The binder covers a surface made mostly of β-strands on a YwqK family antitoxin from Sulfurimonas sp. Exposed hydrophobic side chains lie there among many charged ones. A 66-residue helical minibinder meets this surface mainly through its second helix. All structures and outcomes here were computed by comparing predicted interfaces, and none was measured.

Target sequence: MNKKNIISSYPSKNIQIETYQEGDTLVTKFYYDTKNAYVKELTKEKDGTKDVKHFNVDGVLSKQEFFVDGKRHGIETRYLVSKAEKTVKSTKTYHEGKLHGECITYNALGGIIKQEFFVHGKREEKES

Starting binder: NKEELKKEIAALFARLQELAKEHKKKQAELAKKGASGDEFEEAEDDYESKFRDTVSKIARLMRKLQ

Computed backbone of the complex, before any changes:
């Protein structure tokens, strides 16, 4: 593990943000203000691409999103954090920072409650 | 050079503070108009993205100082 850089600390003196390099990947951890340093946000960045994971205070994955050259790209997934299992709450598909593809919202039982399709940020409407 | 890098890093830390102030103002505006949960979520996402990009820049510049 390469040398860690502390970017900022809370008034409590707990580390808030730290970074380090793992090979070609820049890793950034944003912590909750707790003694055990629970991770709130983990960013892995390589070649203009960012993979960002968000966690709740119990360490459960709540959201994952991706960026390419500073713009949202690919599938953003949000999870229900009240369950021990990875239950998807919603997905949104992006291309070059704009909604592009399917966007789906699920209920707590996994059923689809909303499904939309976008092209370059504009919702497509189906005629009946 | 290192002095230019330190100056740039200091400016980026100041930008983090400005982003936080802008976010507080946005949250107050949304609360006053009775904005939807979706509008609050969008504002939070926008703030987090800008904050994250700024932290990444700081991290890269700090590595150049080493």

Every mutation was in the binder, and each mutant was made from, and compared with, the best design so far.

Asp53Leu + Gln66Glu replaced a salt bridge to target Lys50 and, at the binder's C-terminus, a hydrogen bond to target Asn5. The mutant came out far behind in the prediction. The model could not place it reliably on the target. Leucine cannot pair with lysine, which may have contributed, but the two effects could not be separated.

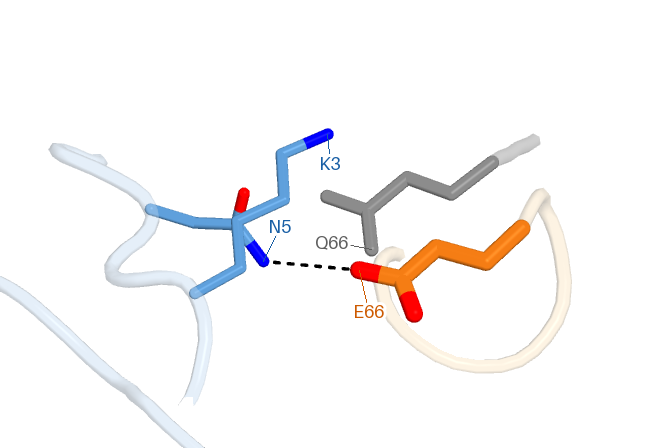
Gln66Glu near target Lys3 and Asn5, with the old side chain in gray, the new one in orange and target residues in blue. Only one of the repeated predictions is pictured each time, with dashes for its possible hydrogen bonds; the text goes by what most predictions agree on, which may be fewer bonds.

Glu41Leu + Asp45Tyr changed two second-helix acids that formed salt bridges to target Arg78, with Asp45 also reaching target Lys63. The pair was predicted to be harmful. Leu41 found no lasting partner, while Tyr45 made a hydrogen bond to Arg78, probably a poor exchange for charge pairing on this basic patch.

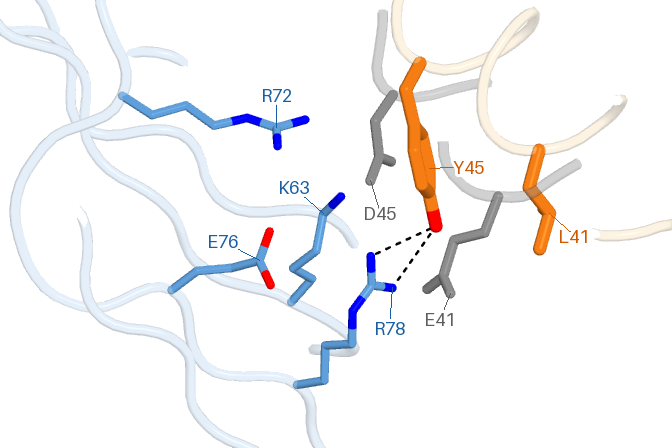
Asp45Tyr and Glu41Leu with target Lys63, Arg72, Glu76 and Arg78.

Asp45Trp + Gln66Asp altered the partner of target Lys63 and Arg78 along with that of target Asn5. The prediction put this mutant well behind. Trp45 lay against target Arg72 and Asp66 paired with target Lys3, but binder Met62 lost its packing on target Ile7. The new contacts apparently could not replace the old ones.

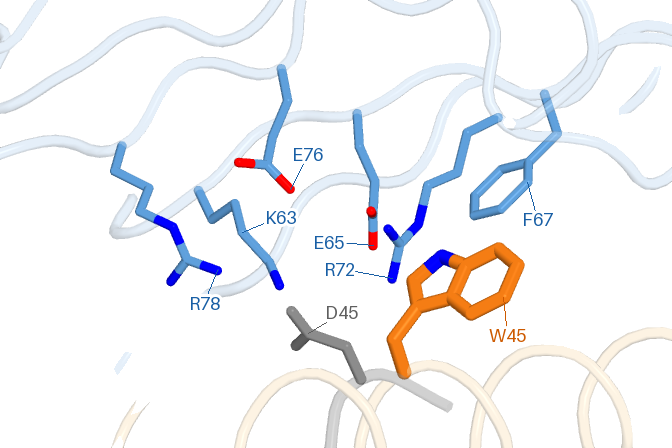
Asp45Trp with target Lys63, Arg72, Arg78 and their neighbors.

Asp53Phe + Ile58Val changed the acid paired with target Lys50 and an isoleucine that only grazed target Ile7. The predicted harm was large. No dependable binding mode emerged, so there were no new contacts to explain it, though position 53 had again become hydrophobic.

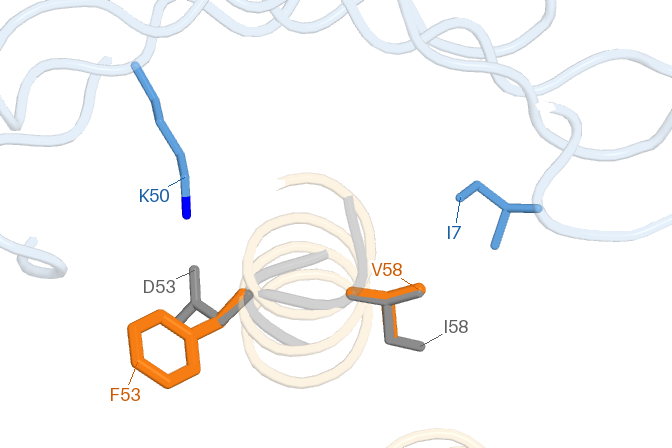
Ile58Val and Asp53Phe, overlaid on the earlier design's pose, with target Ile7 and Lys50.

Arg52Phe + Arg63Gln removed two second-helix arginines. Arg52 had paired with target Glu41 and Glu65 and rested on target Thr43 and Val52, while Arg63 had lain against target Gln21. This mutant fell far behind in the prediction. Phe52 packed against target Phe30 and Glu41, Gln63 made only glancing contacts, and binder Ala59 came away from target Leu26. A looser grip at the helix's end may have mattered, as may the lost charge pairs.

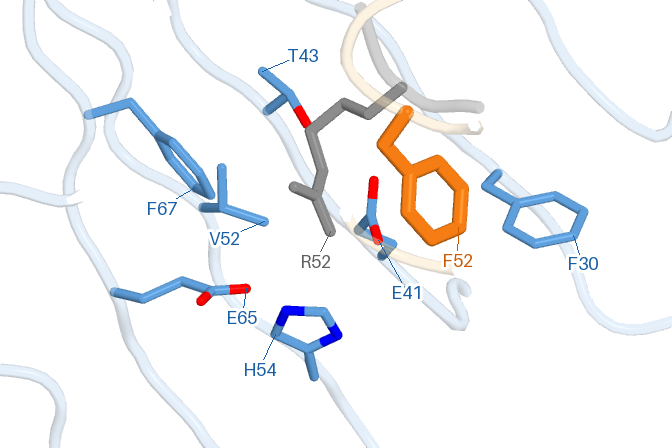
Arg52Phe with target Phe30, Glu41, Thr43, Val52 and Glu65.

Val55Ala + Arg63Met changed the residues resting on target Ile17 and Gln21, respectively. Together they were predicted to be very harmful. The model settled on no clear complex. Alanine may have left a gap over the hydrophobic patch, although the loss of Arg63 could equally have been responsible.

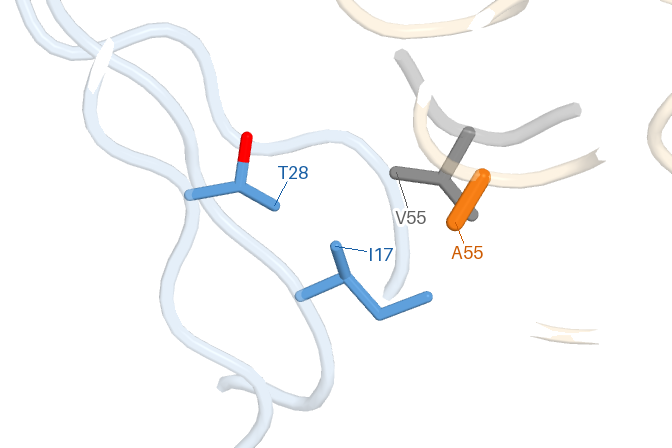
Val55Ala with target Ile17 and Thr28.

Ser49Trp + Asp53Glu enlarged a serine that brushed target Phe67 and lengthened the acid paired with target Lys50. In the prediction, the mutant came out behind. Trp49 packed against Phe67 and hydrogen-bonded to the backbone of target Gly70, and Glu53 kept the salt bridge. However, binder Ser56 lost its hydrogen bond to target Glu45 and binder Arg60 came close to the like-charged Lys50, suggesting that the bulkier residues had shifted the helix.

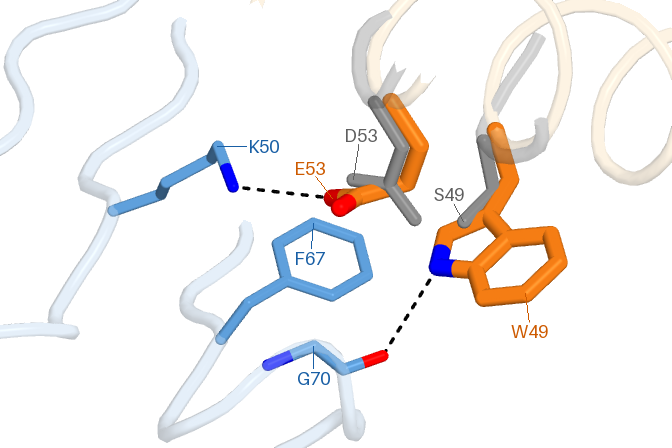
Ser49Trp and Asp53Glu with target Lys50, Phe67 and Gly70.

Ser49Asn + Phe51Gln changed the same serine near target Phe67 and a ring that lay on target Ile17 and Phe30. This mutant came out ahead in the prediction and became the best design so far. Asn49 lightly touched target Phe67 and Arg72, and Gln51 still rested on Phe30. Binder Val55 now also reached target Ile7 and Phe30, and binder Glu48 paired with target Lys40, although binder Asp53 lost its salt bridge. Removing the ring may have let the helix settle onto the hydrophobic patch, but neither mutation was tested alone. Both were carried forward.

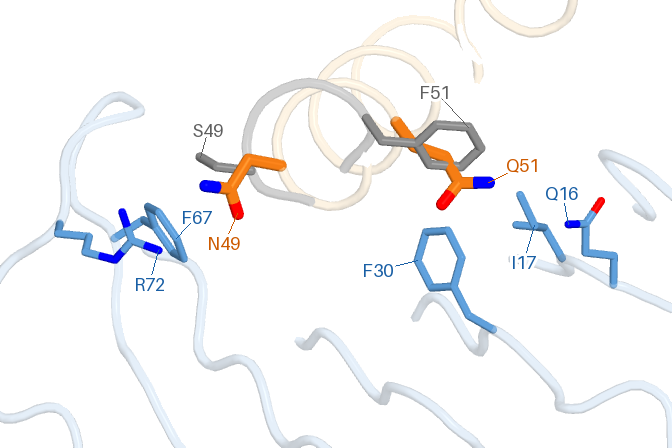
Phe51Gln and Ser49Asn with target Ile17, Phe30, Phe67 and Arg72.

Phe13Tyr + Asp53Tyr changed a first-helix residue packed against target Ile7 and an aspartate now only just touching target Lys50. The prediction marked the pair as harmful. Tyr13 kept the Ile7 contact, whereas Tyr53 had no consistent partner. An acid may suit the surroundings of Lys50 even without a firm salt bridge.

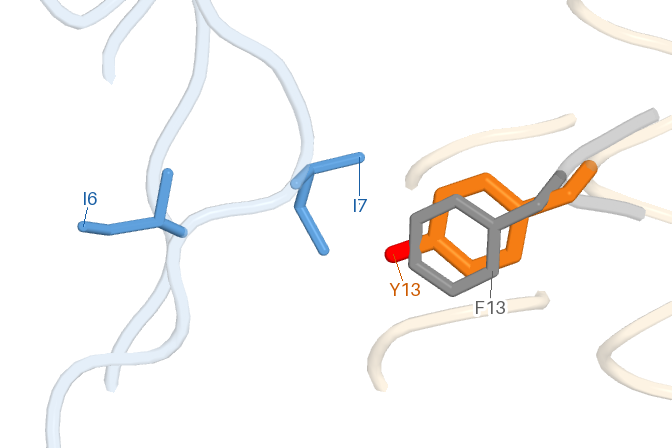
Phe13Tyr with target Ile6 and Ile7.

Gln51Tyr + Gln66Leu replaced the glutamine on target Phe30 and the terminal one, which by now just skimmed target Lys3. The mutant trailed by a wide margin in the prediction. Tyr51 stayed on Phe30, but Leu66 held no contact, binder Val55 left target Ile7, and binder Glu48 left target Lys40. Restoring a ring at 51 may have undone the earlier seating.

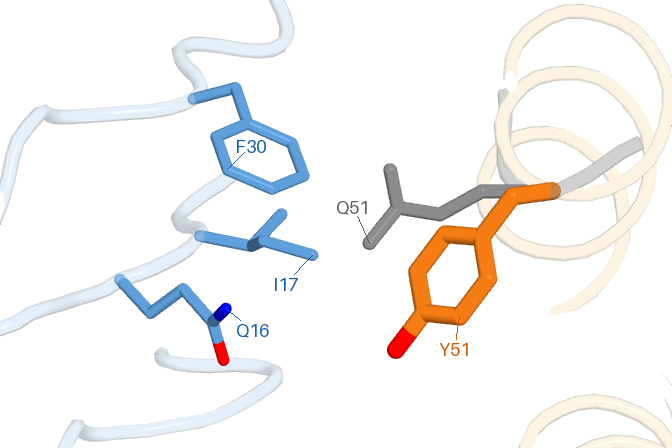
Gln51Tyr with target Gln16, Ile17 and Phe30.

Asp45Gln + Gln51Leu neutralized the partner of target Lys63 and made the residue on target Phe30 hydrophobic. This combination was predicted to be harmful. Gln45 made only faint contact with target Lys63 and Arg78. Leu51 covered target Ile17 and Phe30, while binder Val55 lost Phe30. Both the missing charge and competition with Val55 were plausible causes.

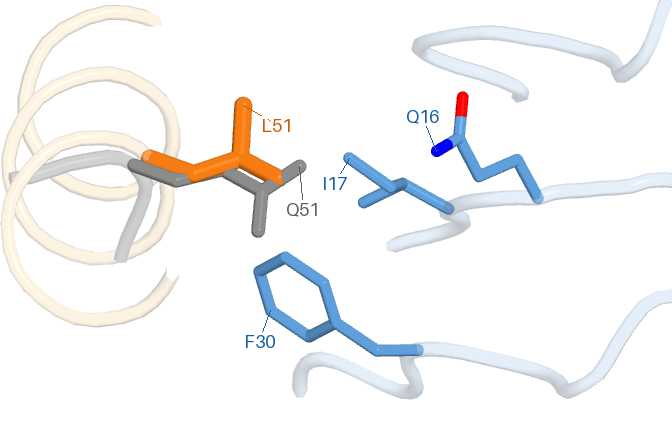
Gln51Leu with target Gln16, Ile17 and Phe30.

Phe13His + Glu48Arg changed the ring on target Ile7 and reversed a charge that paired with target Lys40 but sat near target Glu41. The mutations were predicted to be harmless, leaving the best design unchanged. His13 scarcely reached Ile7. Arg48 paired with Glu41 and lay on target Phe30, which binder Gln51 and Val55 vacated. With both charges available on the target, one salt bridge seemed to substitute for another.

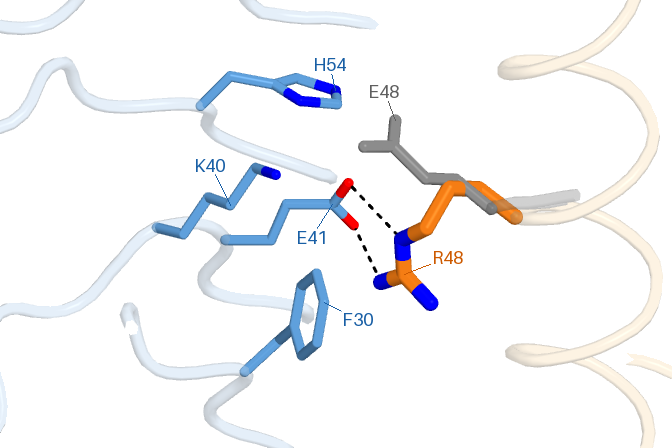
Glu48Arg with target Phe30, Lys40, Glu41 and His54.

Glu48Asp + Ile58Val shortened the partner of target Lys40 and the residue at the edge of target Ile7. The mutant came out level in the prediction and was not kept. Asp48 lost the salt bridge and sat near target Glu41 and Glu65, while Val58 still grazed Ile7. The Lys40 pairing thus looked dispensable, and the tolerance of Val58 pointed to Asp53Phe as the likelier problem in that earlier mutant.

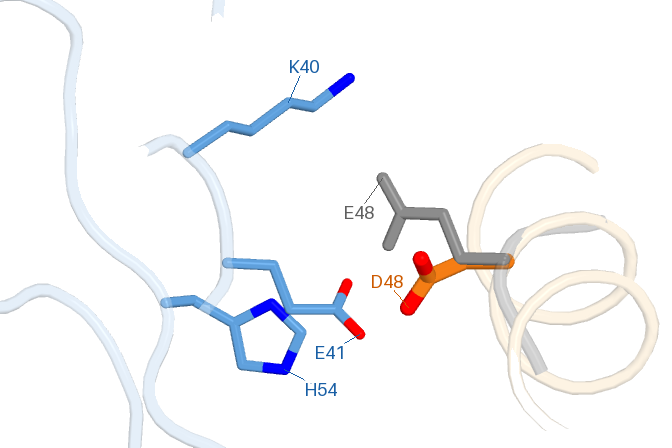
Glu48Asp with target Lys40, Glu41 and His54.

Ser56Asp + Arg63Lys changed the hydrogen-bond partner of target Glu45 and the arginine on target Gln21. The prediction left this mutant far behind. Asp56 paired with target Lys50, but Lys63 had no regular contact, binder Arg60 lost its bridge to Glu45, and binder Ala59 left target Leu26. An acid beside Glu45 may have been repelled, and positive charge alone seemed insufficient at 63.

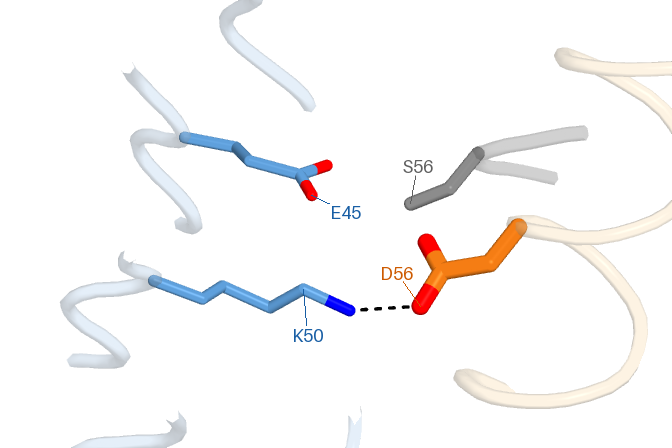
Ser56Asp with target Glu45 and Lys50.

Ser56His + Arg63Leu revisited those partners of target Glu45 and Gln21. This version came out behind in the prediction. His56 packed against target Thr28, Thr43 and Lys50 and hydrogen-bonded to the lysine, and Leu63 stayed on Gln21. Yet the hydrogen bond to Glu45 was gone and binder Val55 lost target Ile7, so the larger residue at 56 may have disturbed the fit.

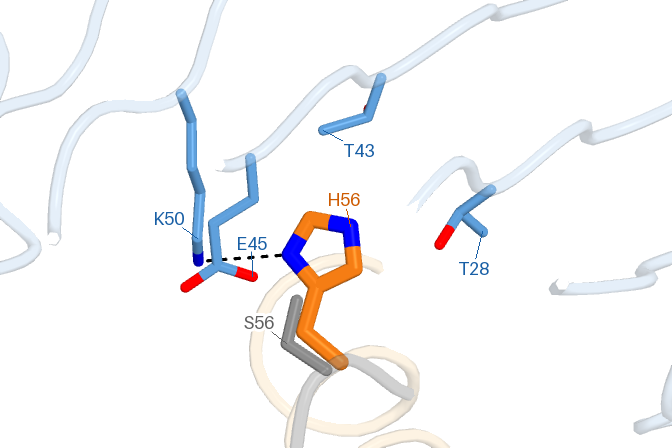
Ser56His with target Thr28, Thr43, Glu45 and Lys50.

Phe13Trp + Arg52Ile changed the ring on target Ile7 and the arginine that paired with target Glu41 and rested on target Thr43 and Val52. The pair proved harmless in the prediction, but was not adopted. Trp13 only skimmed target Ile7 and Ser8, while Ile52 packed against target Glu41, Lys50, Val52 and Phe67. Aliphatic packing apparently could stand in for the salt bridge, so lost charge alone was unlikely to explain the Arg52Phe mutant.

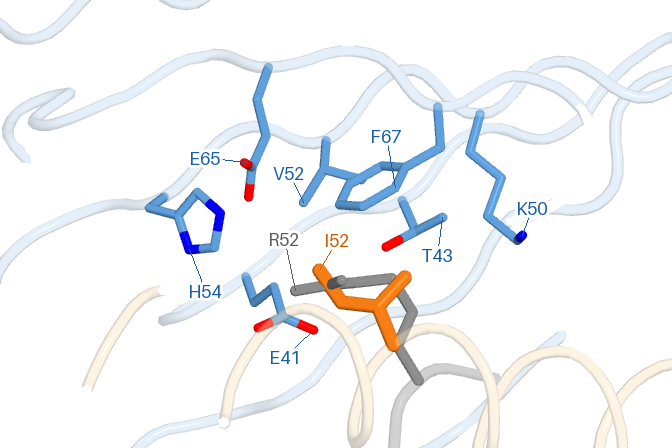
Arg52Ile with target Glu41, Thr43, Lys50, Val52 and Phe67.

Glu41Asp + Ala59Gln shortened the partner of target Arg78 and enlarged an alanine seated on target Thr19 and Leu26. A large loss was predicted. Gln59 kept that packing and added hydrogen bonds to target Asn5 and Thr19, but Asp41 held no contact. Aspartate may have been too short to reach Arg78, or glutamine too bulky for a close-fitting site.

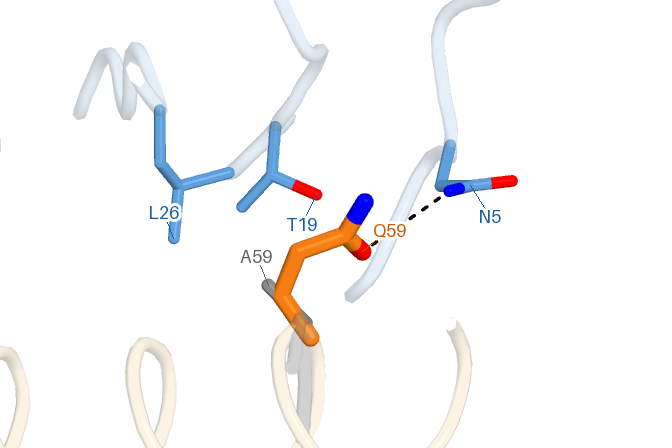
Ala59Gln with target Asn5, Thr19 and Leu26.

Phe13Met + Arg60Lys changed the ring on target Ile7 and the basic partner of target Glu45. The pair was predicted to be helpful, and the mutant became the best design so far. Both contacts survived, and binder Met62 regained its packing on Ile7. Flexible methionine may have allowed a snugger cluster there, though the contacts did not reveal which mutation mattered.

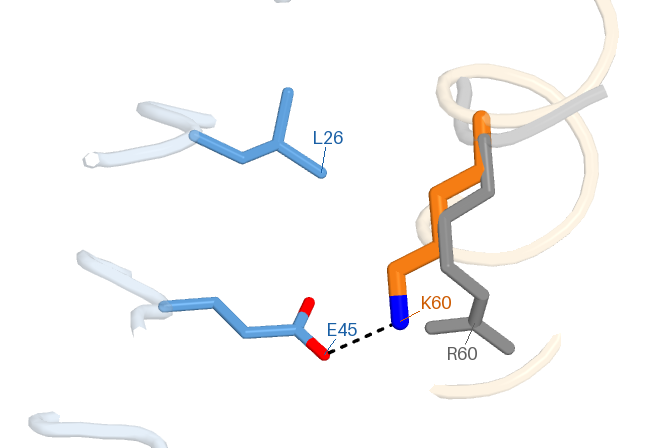
Arg60Lys with target Leu26 and Glu45.

The best design overall carried Phe13Met + Ser49Asn + Phe51Gln + Arg60Lys. It came out far ahead of the start in the prediction, with a confidently modelled interface.

Final binder: NKEELKKEIAALMARLQELAKEHKKKQAELAKKGASGDEFEEAEDDYENKQRDTVSKIAKLMRKLQ

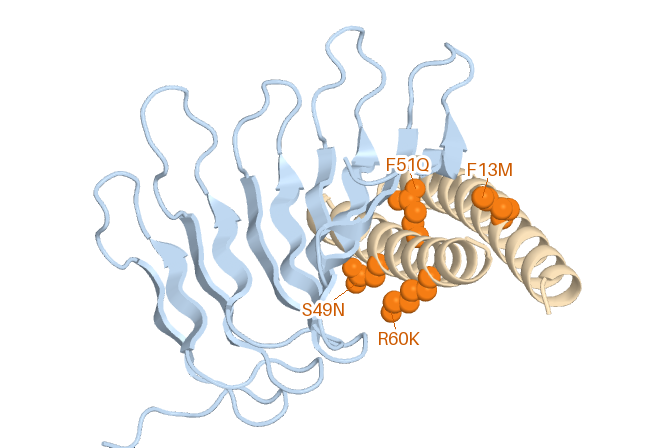
The final complex, with the target in pale blue, the binder in pale orange and side chains that differ from the start as orange spheres.

Because mutations came in pairs, preferences at single positions remained inferences. The predictions favored covering target Ile7, Ile17 and Phe30 with nonaromatic side chains: binder Val55 across all three, Met13, Ile58 and Met62 around Ile7, and Gln51 on Phe30. They also favored a small Ala59 against target Thr19 and Leu26, and a modestly sized Asn49 at target Phe67.

Among the polar contacts, the predictions favored binder Glu41 and Asp45 facing target Arg78 and Lys63, Asp53 near target Lys50, and Ser56 and Lys60 at target Glu45. Binder Arg63, on target Gln21, and the terminal Gln66 looked best left alone, since every mutant that changed either fell behind. Binder position 48 tolerated either charge, and 52 accepted arginine or isoleucine. The changes to avoid, by these predictions, were removing the acids at 41, 45 or 53, restoring a ring at 51, and adding bulk at 49, 56 or 59 beyond the final residues, even where it created new contacts.